The surface this binder covers is a patch of helices and loop on a CdiI immunity protein domain-containing protein from Cupriavidus, where aromatic and aliphatic side chains lie among acidic ones. Every structure here is computed, and every verdict on binding comes from assessing those models, with nothing measured.

Target sequence: MSKTRYPDLWQLLGAYFNQDFDLFGNSIEDLTDLYIFESDGATRRRVLRDIETFRSKHAGDFEEAYRREFREEIDWGISHEAFLGKVERLIHDSL

Starting binder, a helical minibinder of 84 residues: MSEIEKEVEKVLKKIFSLIKKFEAEGNSPDLEEVYKLFREIFFVFFKRYKKAKEQGDEKSLEELLKEAKEFLEFLEEFYEEVKQ

Structure prediction before any mutation:
């Protein structure tokens, strides 16, 4: 299927957390809320599974693994672990 | 979800879907800049919707619905023109 091990997470990050959206001063919550607005529950559950799997596999090298696996496009001023935690919480609470 | 919230949501989804369709079919740098403006306008509506929904502000939702419908009509007319 996809070459990435985290296809649903890859799609979320690529489609919603890219430089085109950052140009409008949008927050992590704004972009995540747009994703929730467009997606169904099944898709959101798959993203949550991808995040959990990534965290589980990379507990000891999270930041390096994130940079290796996903393209950095926006600097939110927090760690990638904190970033994904915020996104995960928002998506989880939408279900 | 209230009836007004459902109506606003429906219109906003149509707007965003149409903008994505323009982007998939777009062919020139000038149109790319126009489509970025359309996305910016959409996000203004979307943020207003989130705030009004959170506050239960039906007056703001009614005003937003009217404005969003006008924008949707504009986008539909725009699509017919670029389709040629």
């Amino acid at each position: 299927m996809s070459k990435t091990r985290y296809p649903d997470l890859w799609q979320l990050l690529g489609a919603y957390f890219n430089q085109d959206f950052d140009l409008f001063g949008n927050s992590i919550e704004d972009l995540t809320d747009l994703y929730i607005f467009e997606s169904d529950g099944a898709t959101r559950r798959r993203v949550l599974r991808d995040i959990e799997t990534f965290r589980s596999k990379h507990a000891g090298d999270f930041e390096e693994a994130y940079r290796r696996e996903f393209r950095e496009e926006i600097d939110w001023g927090i760690s990638h672990e904190a970033f994904l935690g915020k996104v995960e919480r928002l998506i989880h609470d939408s279900l | 979800m209230s009836e007004i919230e459902k109506e606003v949501e429906k219109v906003l989804k149509k707007i965003f879907s149409l903008i994505k369709k323009f982007e998939a079919e777009g062919n020139s740098p000038d149109l790319e800049e126009v489509y970025k403006l359309f996305r910016e306008i959409f996000f203004v509506f979307f943020k207003r919707y989130k705030k009004a929904k959170e506050q239960g502000d039906e007056k703001s939702l009614e005003e937003l619905l009217k404005e969003a419908k006008e924008f949707l009509e504009f986008l539909e007319e725009f699509y017919e023109e670029v389709k040629q």

The binder's first helix lies against the target's L34, F37 and E38, while its second runs from target F21 and F24 past D30 and D33 to F37. Mutations are always in the binder, and each design is compared with the template, the best design so far.

Q: What happens when the starting binder receives E9A and K20R?

A: Predicted affinity is higher, and this becomes the template. In helix 1, A9 still rests on target F37 and R20 keeps the salt bridge to target E38, while binder R39 and F43 newly reach target F24. Shedding a negative charge near an acidic surface may help, but the two effects cannot be separated.

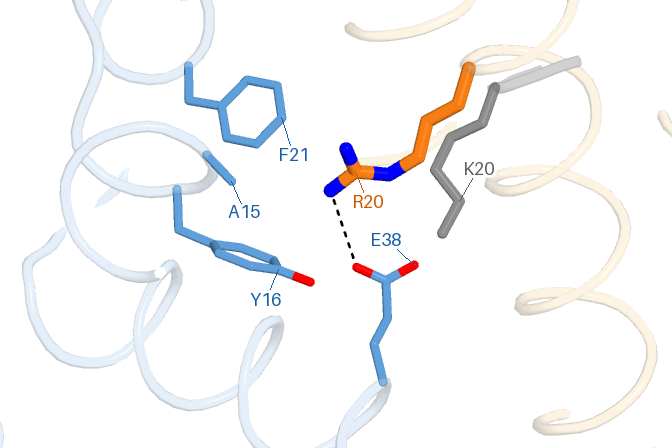
K20R near target A15, Y16, F21 and E38, with the old side chain gray, the new one orange and target residues blue. Only one of the repeated predictions is pictured each time, with dashes for its possible hydrogen bonds; the text follows the consensus of the predictions, so the two can differ.

Q: What about E33A, F42H and L72F together?

A: This is a far poorer predicted binder. Positions 33 and 72 have no steady target contact before or after. F42, in helix 2, packs against target L34, whereas the more polar histidine only grazes L34 and E38. Binder F16 also loses target F21 and L34, and R20 its salt bridge. Position 42 is the natural suspect, though it is not changed alone.

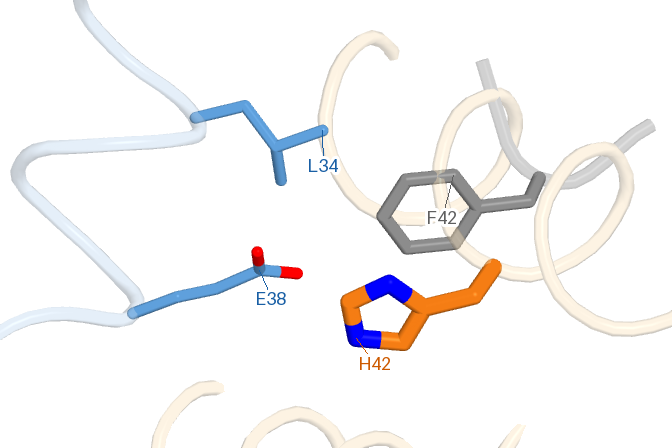
F42H beside target L34 and E38.

Q: How does E40Q fare?

A: Predicted affinity is about the same, and the template stays. E40 lies against target F24, while glutamine just brushes L23, and binder R39 and F43 lose F24 too. The charge here appears dispensable.

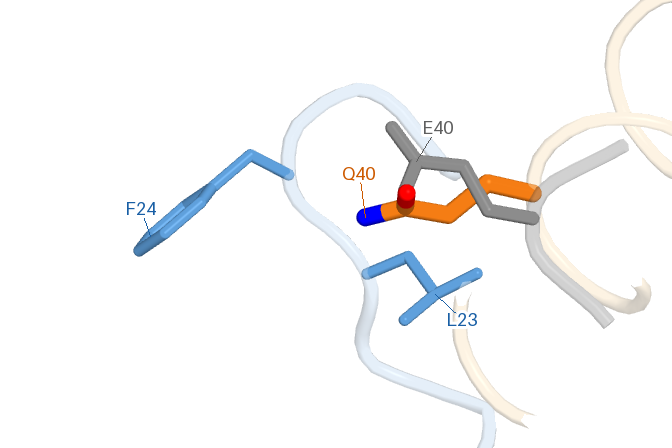
E40Q with target L23 and F24.

Q: What does E23Q do?

A: It gives a better predicted binder and is carried forward. E23, in helix 1, has no steady contact, but Q23 hydrogen-bonds to target D20. An amide can donate to a carboxylate that a glutamate would repel, which probably explains the gain.

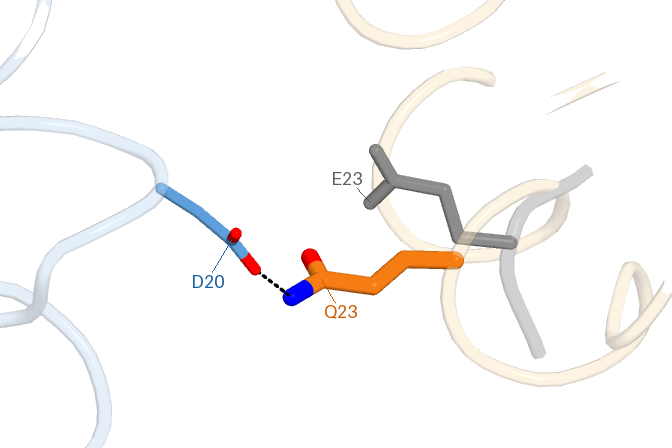
E23Q and target D20.

Q: Suppose we make Q23N and F43Q?

A: Predicted affinity is far lower. The model cannot place the binder reliably, so there are no new contacts to read. In the template, Q23 bonds to target D20, and F43 sits among target F21, F24, N26, L31 and L34. Either mutation could be responsible.

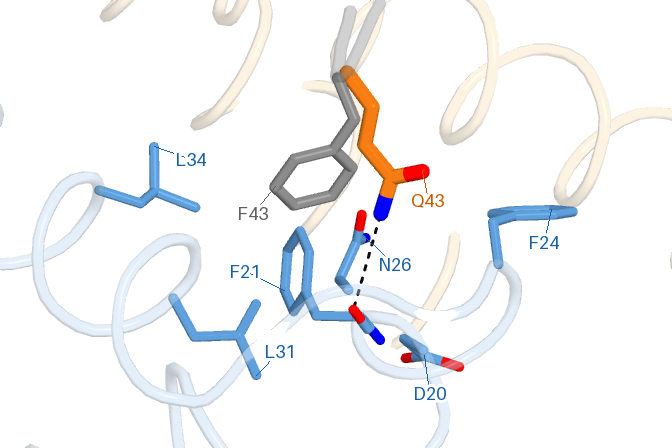
F43Q among target D20, F21, F24, N26, L31 and L34.

Q: Where does K13L take us?

A: To a much poorer predicted binder. K13, in helix 1, both packs on target F37 and hydrogen-bonds to its backbone. Leucine touches F37 and E38, but its side chain cannot donate that bond, and binder K36, R39 and F43 all lose target F24. The lysine may help set the angle of the whole binder.

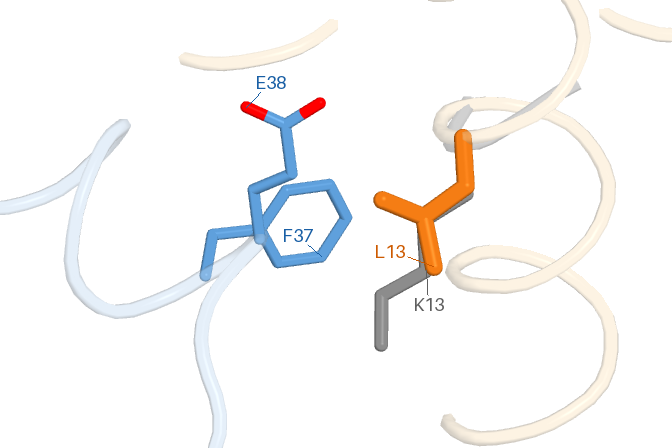
K13L against target F37 and E38.

Q: And if E40Q is paired with K47L?

A: Predicted affinity is much lower. Q40 trades target F24 for L23. K47, in helix 2, hydrogen-bonds to target N26 and the F24 backbone and forms a salt bridge with D30, whereas leucine merely rests on D30. Binder K13 and Q23 lose their hydrogen bonds as well. Since E40Q was neutral on an earlier template, K47L is the likelier cause.

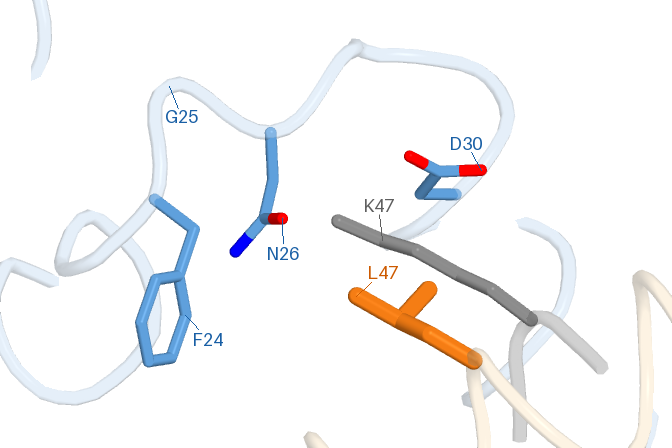
K47L near target F24, G25, N26 and D30.

Q: What does F43Q do by itself?

A: The result is a far poorer predicted binder, with no dependable binding orientation. A polar amide presumably cannot replace a ring among target F21, F24, L31 and L34. This mutation would suffice to explain the loss seen with Q23N, so the asparagine remains unjudged.

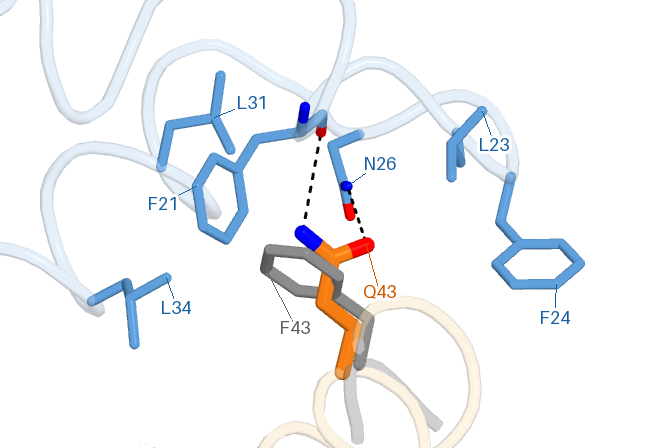
F43Q with target F21, L23, F24, N26, L31 and L34.

Q: How about Q23E with F43L?

A: Predicted affinity ends up far lower. Restoring glutamate removes the bond to target D20, and L43 retains only F21 among the phenylalanine's partners. Binder K36 gains a salt bridge to D20, but K13 and K47 lose their bonds to the target backbone.

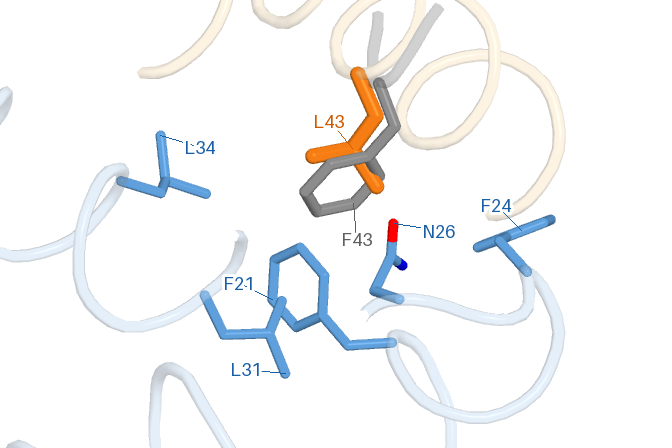
F43L amid target F21, F24, N26, L31 and L34.

Q: What follows from K13A, F43W and K47A?

A: A much poorer predicted binder, whose position on the target is uncertain. The alanines remove the lysines' hydrogen bonds and the salt bridge to target D30, and tryptophan may be too bulky for the F43 site. With all three changed, we cannot single one out.

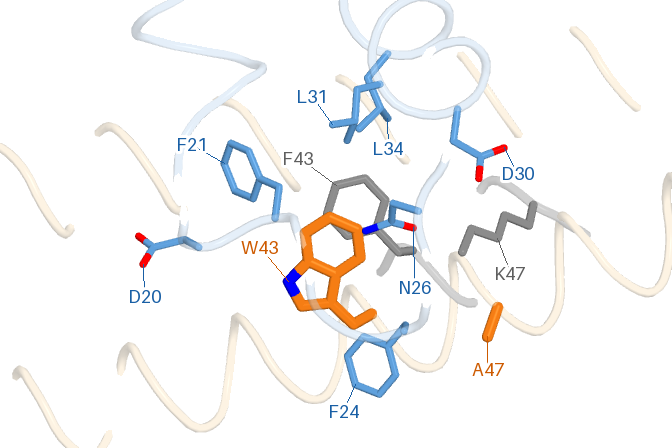
F43W and K47A with target D20, F21, F24, N26, D30, L31 and L34.

Q: What if we introduce A9Y and F43H?

A: Predicted affinity is far lower, and no trustworthy pose emerges. Tyrosine adds bulk where A9 meets target F37, and histidine puts a smaller, polar ring into the largely nonpolar F43 site. Either could disturb the fit.

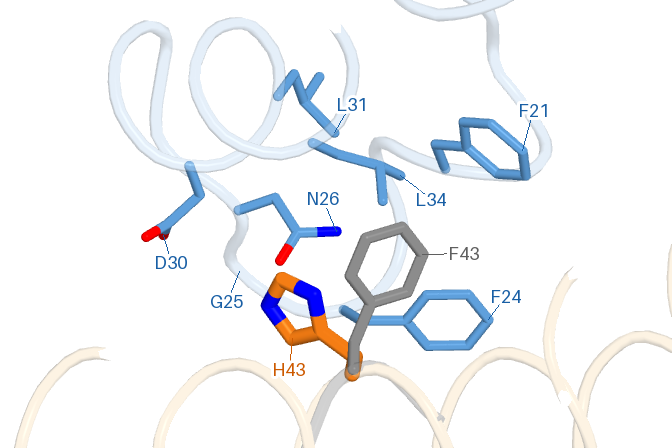
F43H, laid onto the template's pose, with target F21, F24, G25, N26, D30, L31 and L34.

Q: How does F43L behave alone?

A: It makes a far poorer predicted binder. Leucine touches target F21 but misses F24, N26, L31 and L34, and the hydrogen bonds from binder K13 and Q23 disappear. Being hydrophobic is apparently insufficient here: the site seems to need the reach and flat shape of a phenyl ring.

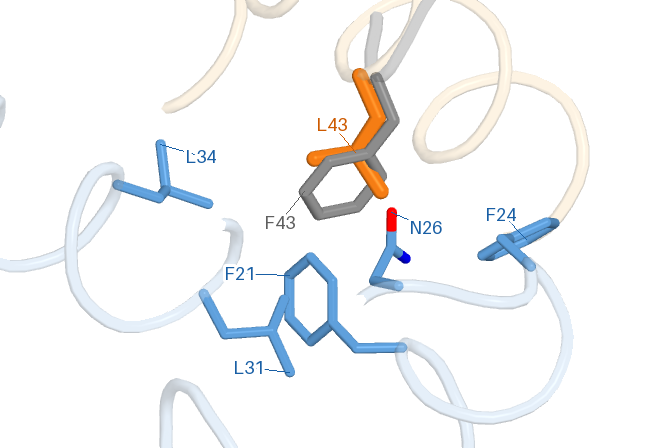
F43L facing target F21, F24, N26, L31 and L34.

Q: What comes of R20K, E40R and K50R?

A: Predicted affinity is lower. K20 keeps the salt bridge to target E38 but lacks the arginine's hydrogen bond to Y16. R40 still lies on target F24, and R50 still pairs with D30 and D33. Elsewhere, binder K36 and R39 lose F24, and K47 loses its bond to that residue's backbone. Preserving salt bridges does not guarantee that the surrounding fit survives.

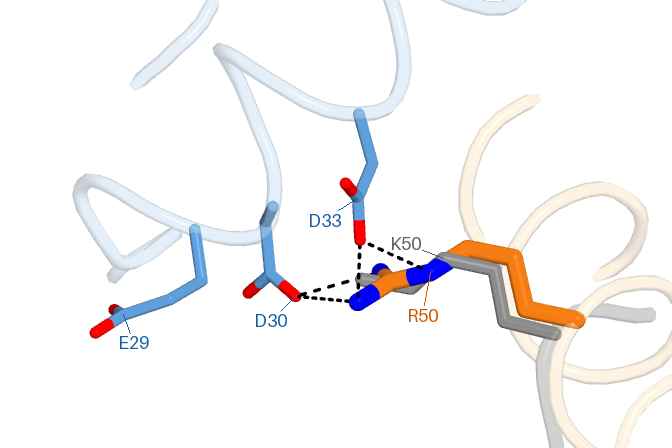
K50R beside target E29, D30 and D33.

Q: Now take K36L, F46Q and Y49L, all in helix 2. What happens?

A: This design is a much poorer predicted binder and has no well-defined placement. In the template, K36 touches target L23 and F24, F46 covers D33, L34 and F37, and Y49 also meets F37. Removing both rings plausibly weakens the packing around F37, although neither is tested separately.

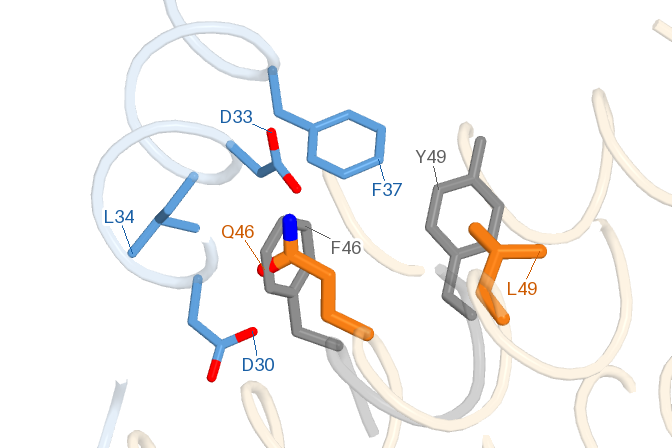
F46Q and Y49L near target D30, D33, L34 and F37.

Q: What is the effect of K36L on its own?

A: Predicted affinity is lower. Leucine keeps target F24 but loses L23, and binder K47 stops packing on N26. A longer, positively charged side chain may suit this acidic neighbourhood better. The loss is smaller than in the triple mutant, suggesting that F46Q, Y49L or both add harm there.

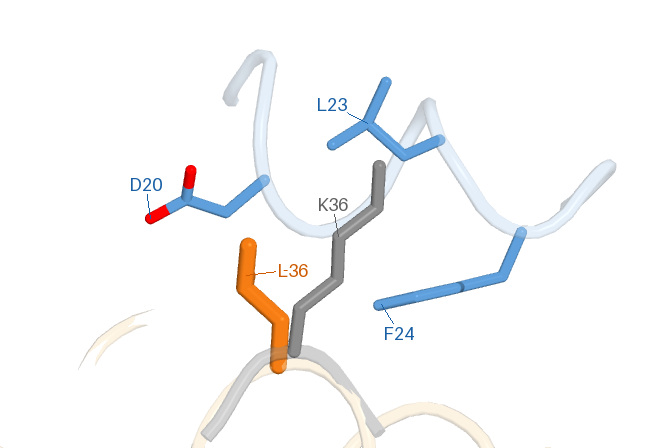
K36L with target D20, L23 and F24.

Q: How do R20I, F42Y and F43I work out?

A: They yield a far poorer predicted binder, seated differently on the target. I20 loses target Y16 and E38, and I43 holds only F21, as leucine did. Y42 keeps L34 and adds a hydrogen bond to E38, and binder K36 pairs with D20, but F16 loses target F21 and L34. The new polar contacts apparently do not make up for what is lost.

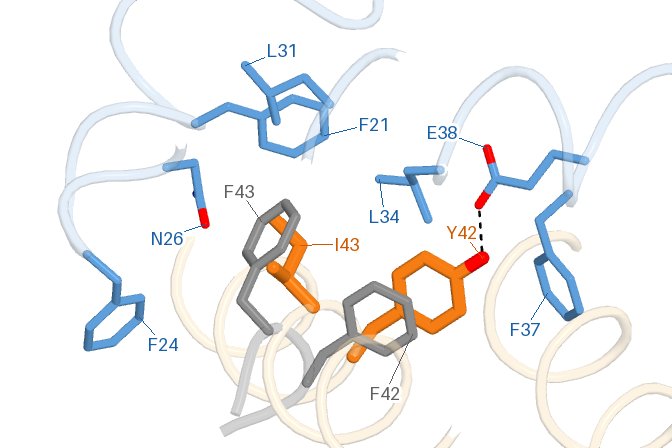
F43I and F42Y among target F21, F24, N26, L31, L34, F37 and E38.

Q: What do I19L, K36R and R39L produce?

A: Predicted affinity is higher, and this design becomes the template. Position 19 has no steady target contact either way. R36 exchanges the lysine's packing on target L23 and F24 for a salt bridge with D20. L39 gives up the arginine's contact with D20 but stays on F21 and F24. Charge now faces charge and leucine faces aromatic rings, a plausible reason for the gain, though no one mutation can be credited.

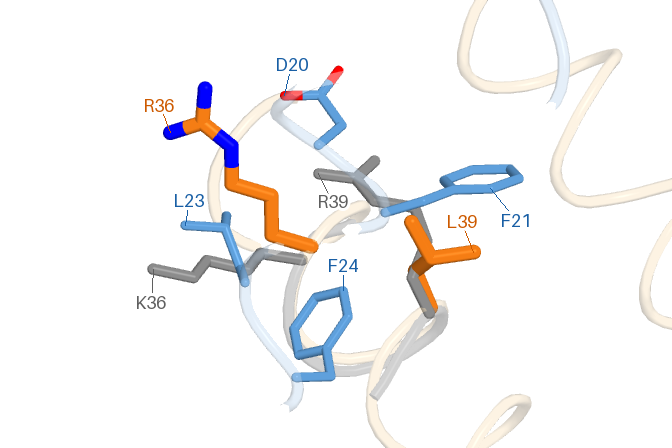
R39L and K36R with target D20, F21, L23 and F24.

That design is the best overall, a far better predicted binder than the start, with a confidently modelled interface. It carries E9A, I19L, K20R, E23Q, K36R and R39L.

Final binder: MSEIEKEVAKVLKKIFSLLRKFQAEGNSPDLEEVYRLFLEIFFVFFKRYKKAKEQGDEKSLEELLKEAKEFLEFLEEFYEEVKQ

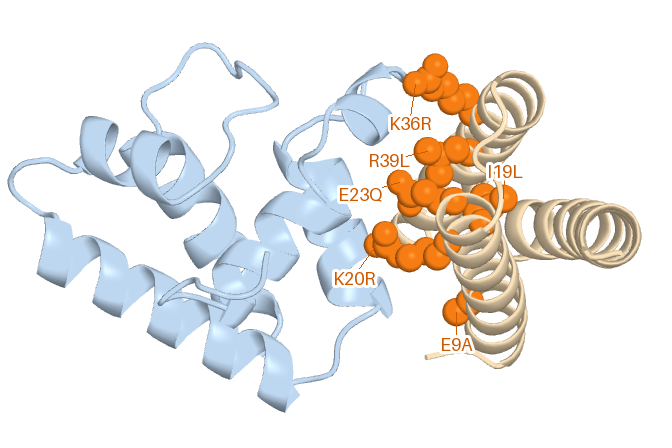
The final complex, with the target pale blue, the binder pale orange and side chains that differ from the start as orange spheres.

For this target, the predictions favor a nonpolar centre edged with positive charges and hydrogen-bond donors. Binder F43 is central, spanning target F21, F24, N26, L31 and L34. Binder F16, L39 and F42 extend that packing, while A9, L12, F46 and Y49 gather around target F37.

At the edge, they favor K13 for the backbone of target F37, K47 for N26 and the F24 backbone, K50 for D30 and D33, and R36 for D20. Arginine is retained at 20, where it bonds to the backbone of target A15 in the final model. Glutamine is preferred to glutamate at 23, although its bond to D20 is not seen in that model.

The changes to avoid are leucine or glutamine at 43 and leucine at 13 or 36, each of which lowers predicted affinity on its own. Replacing K47 or the rings at 42, 46 and 49 also looks unfavorable, though that evidence comes only from combined mutations.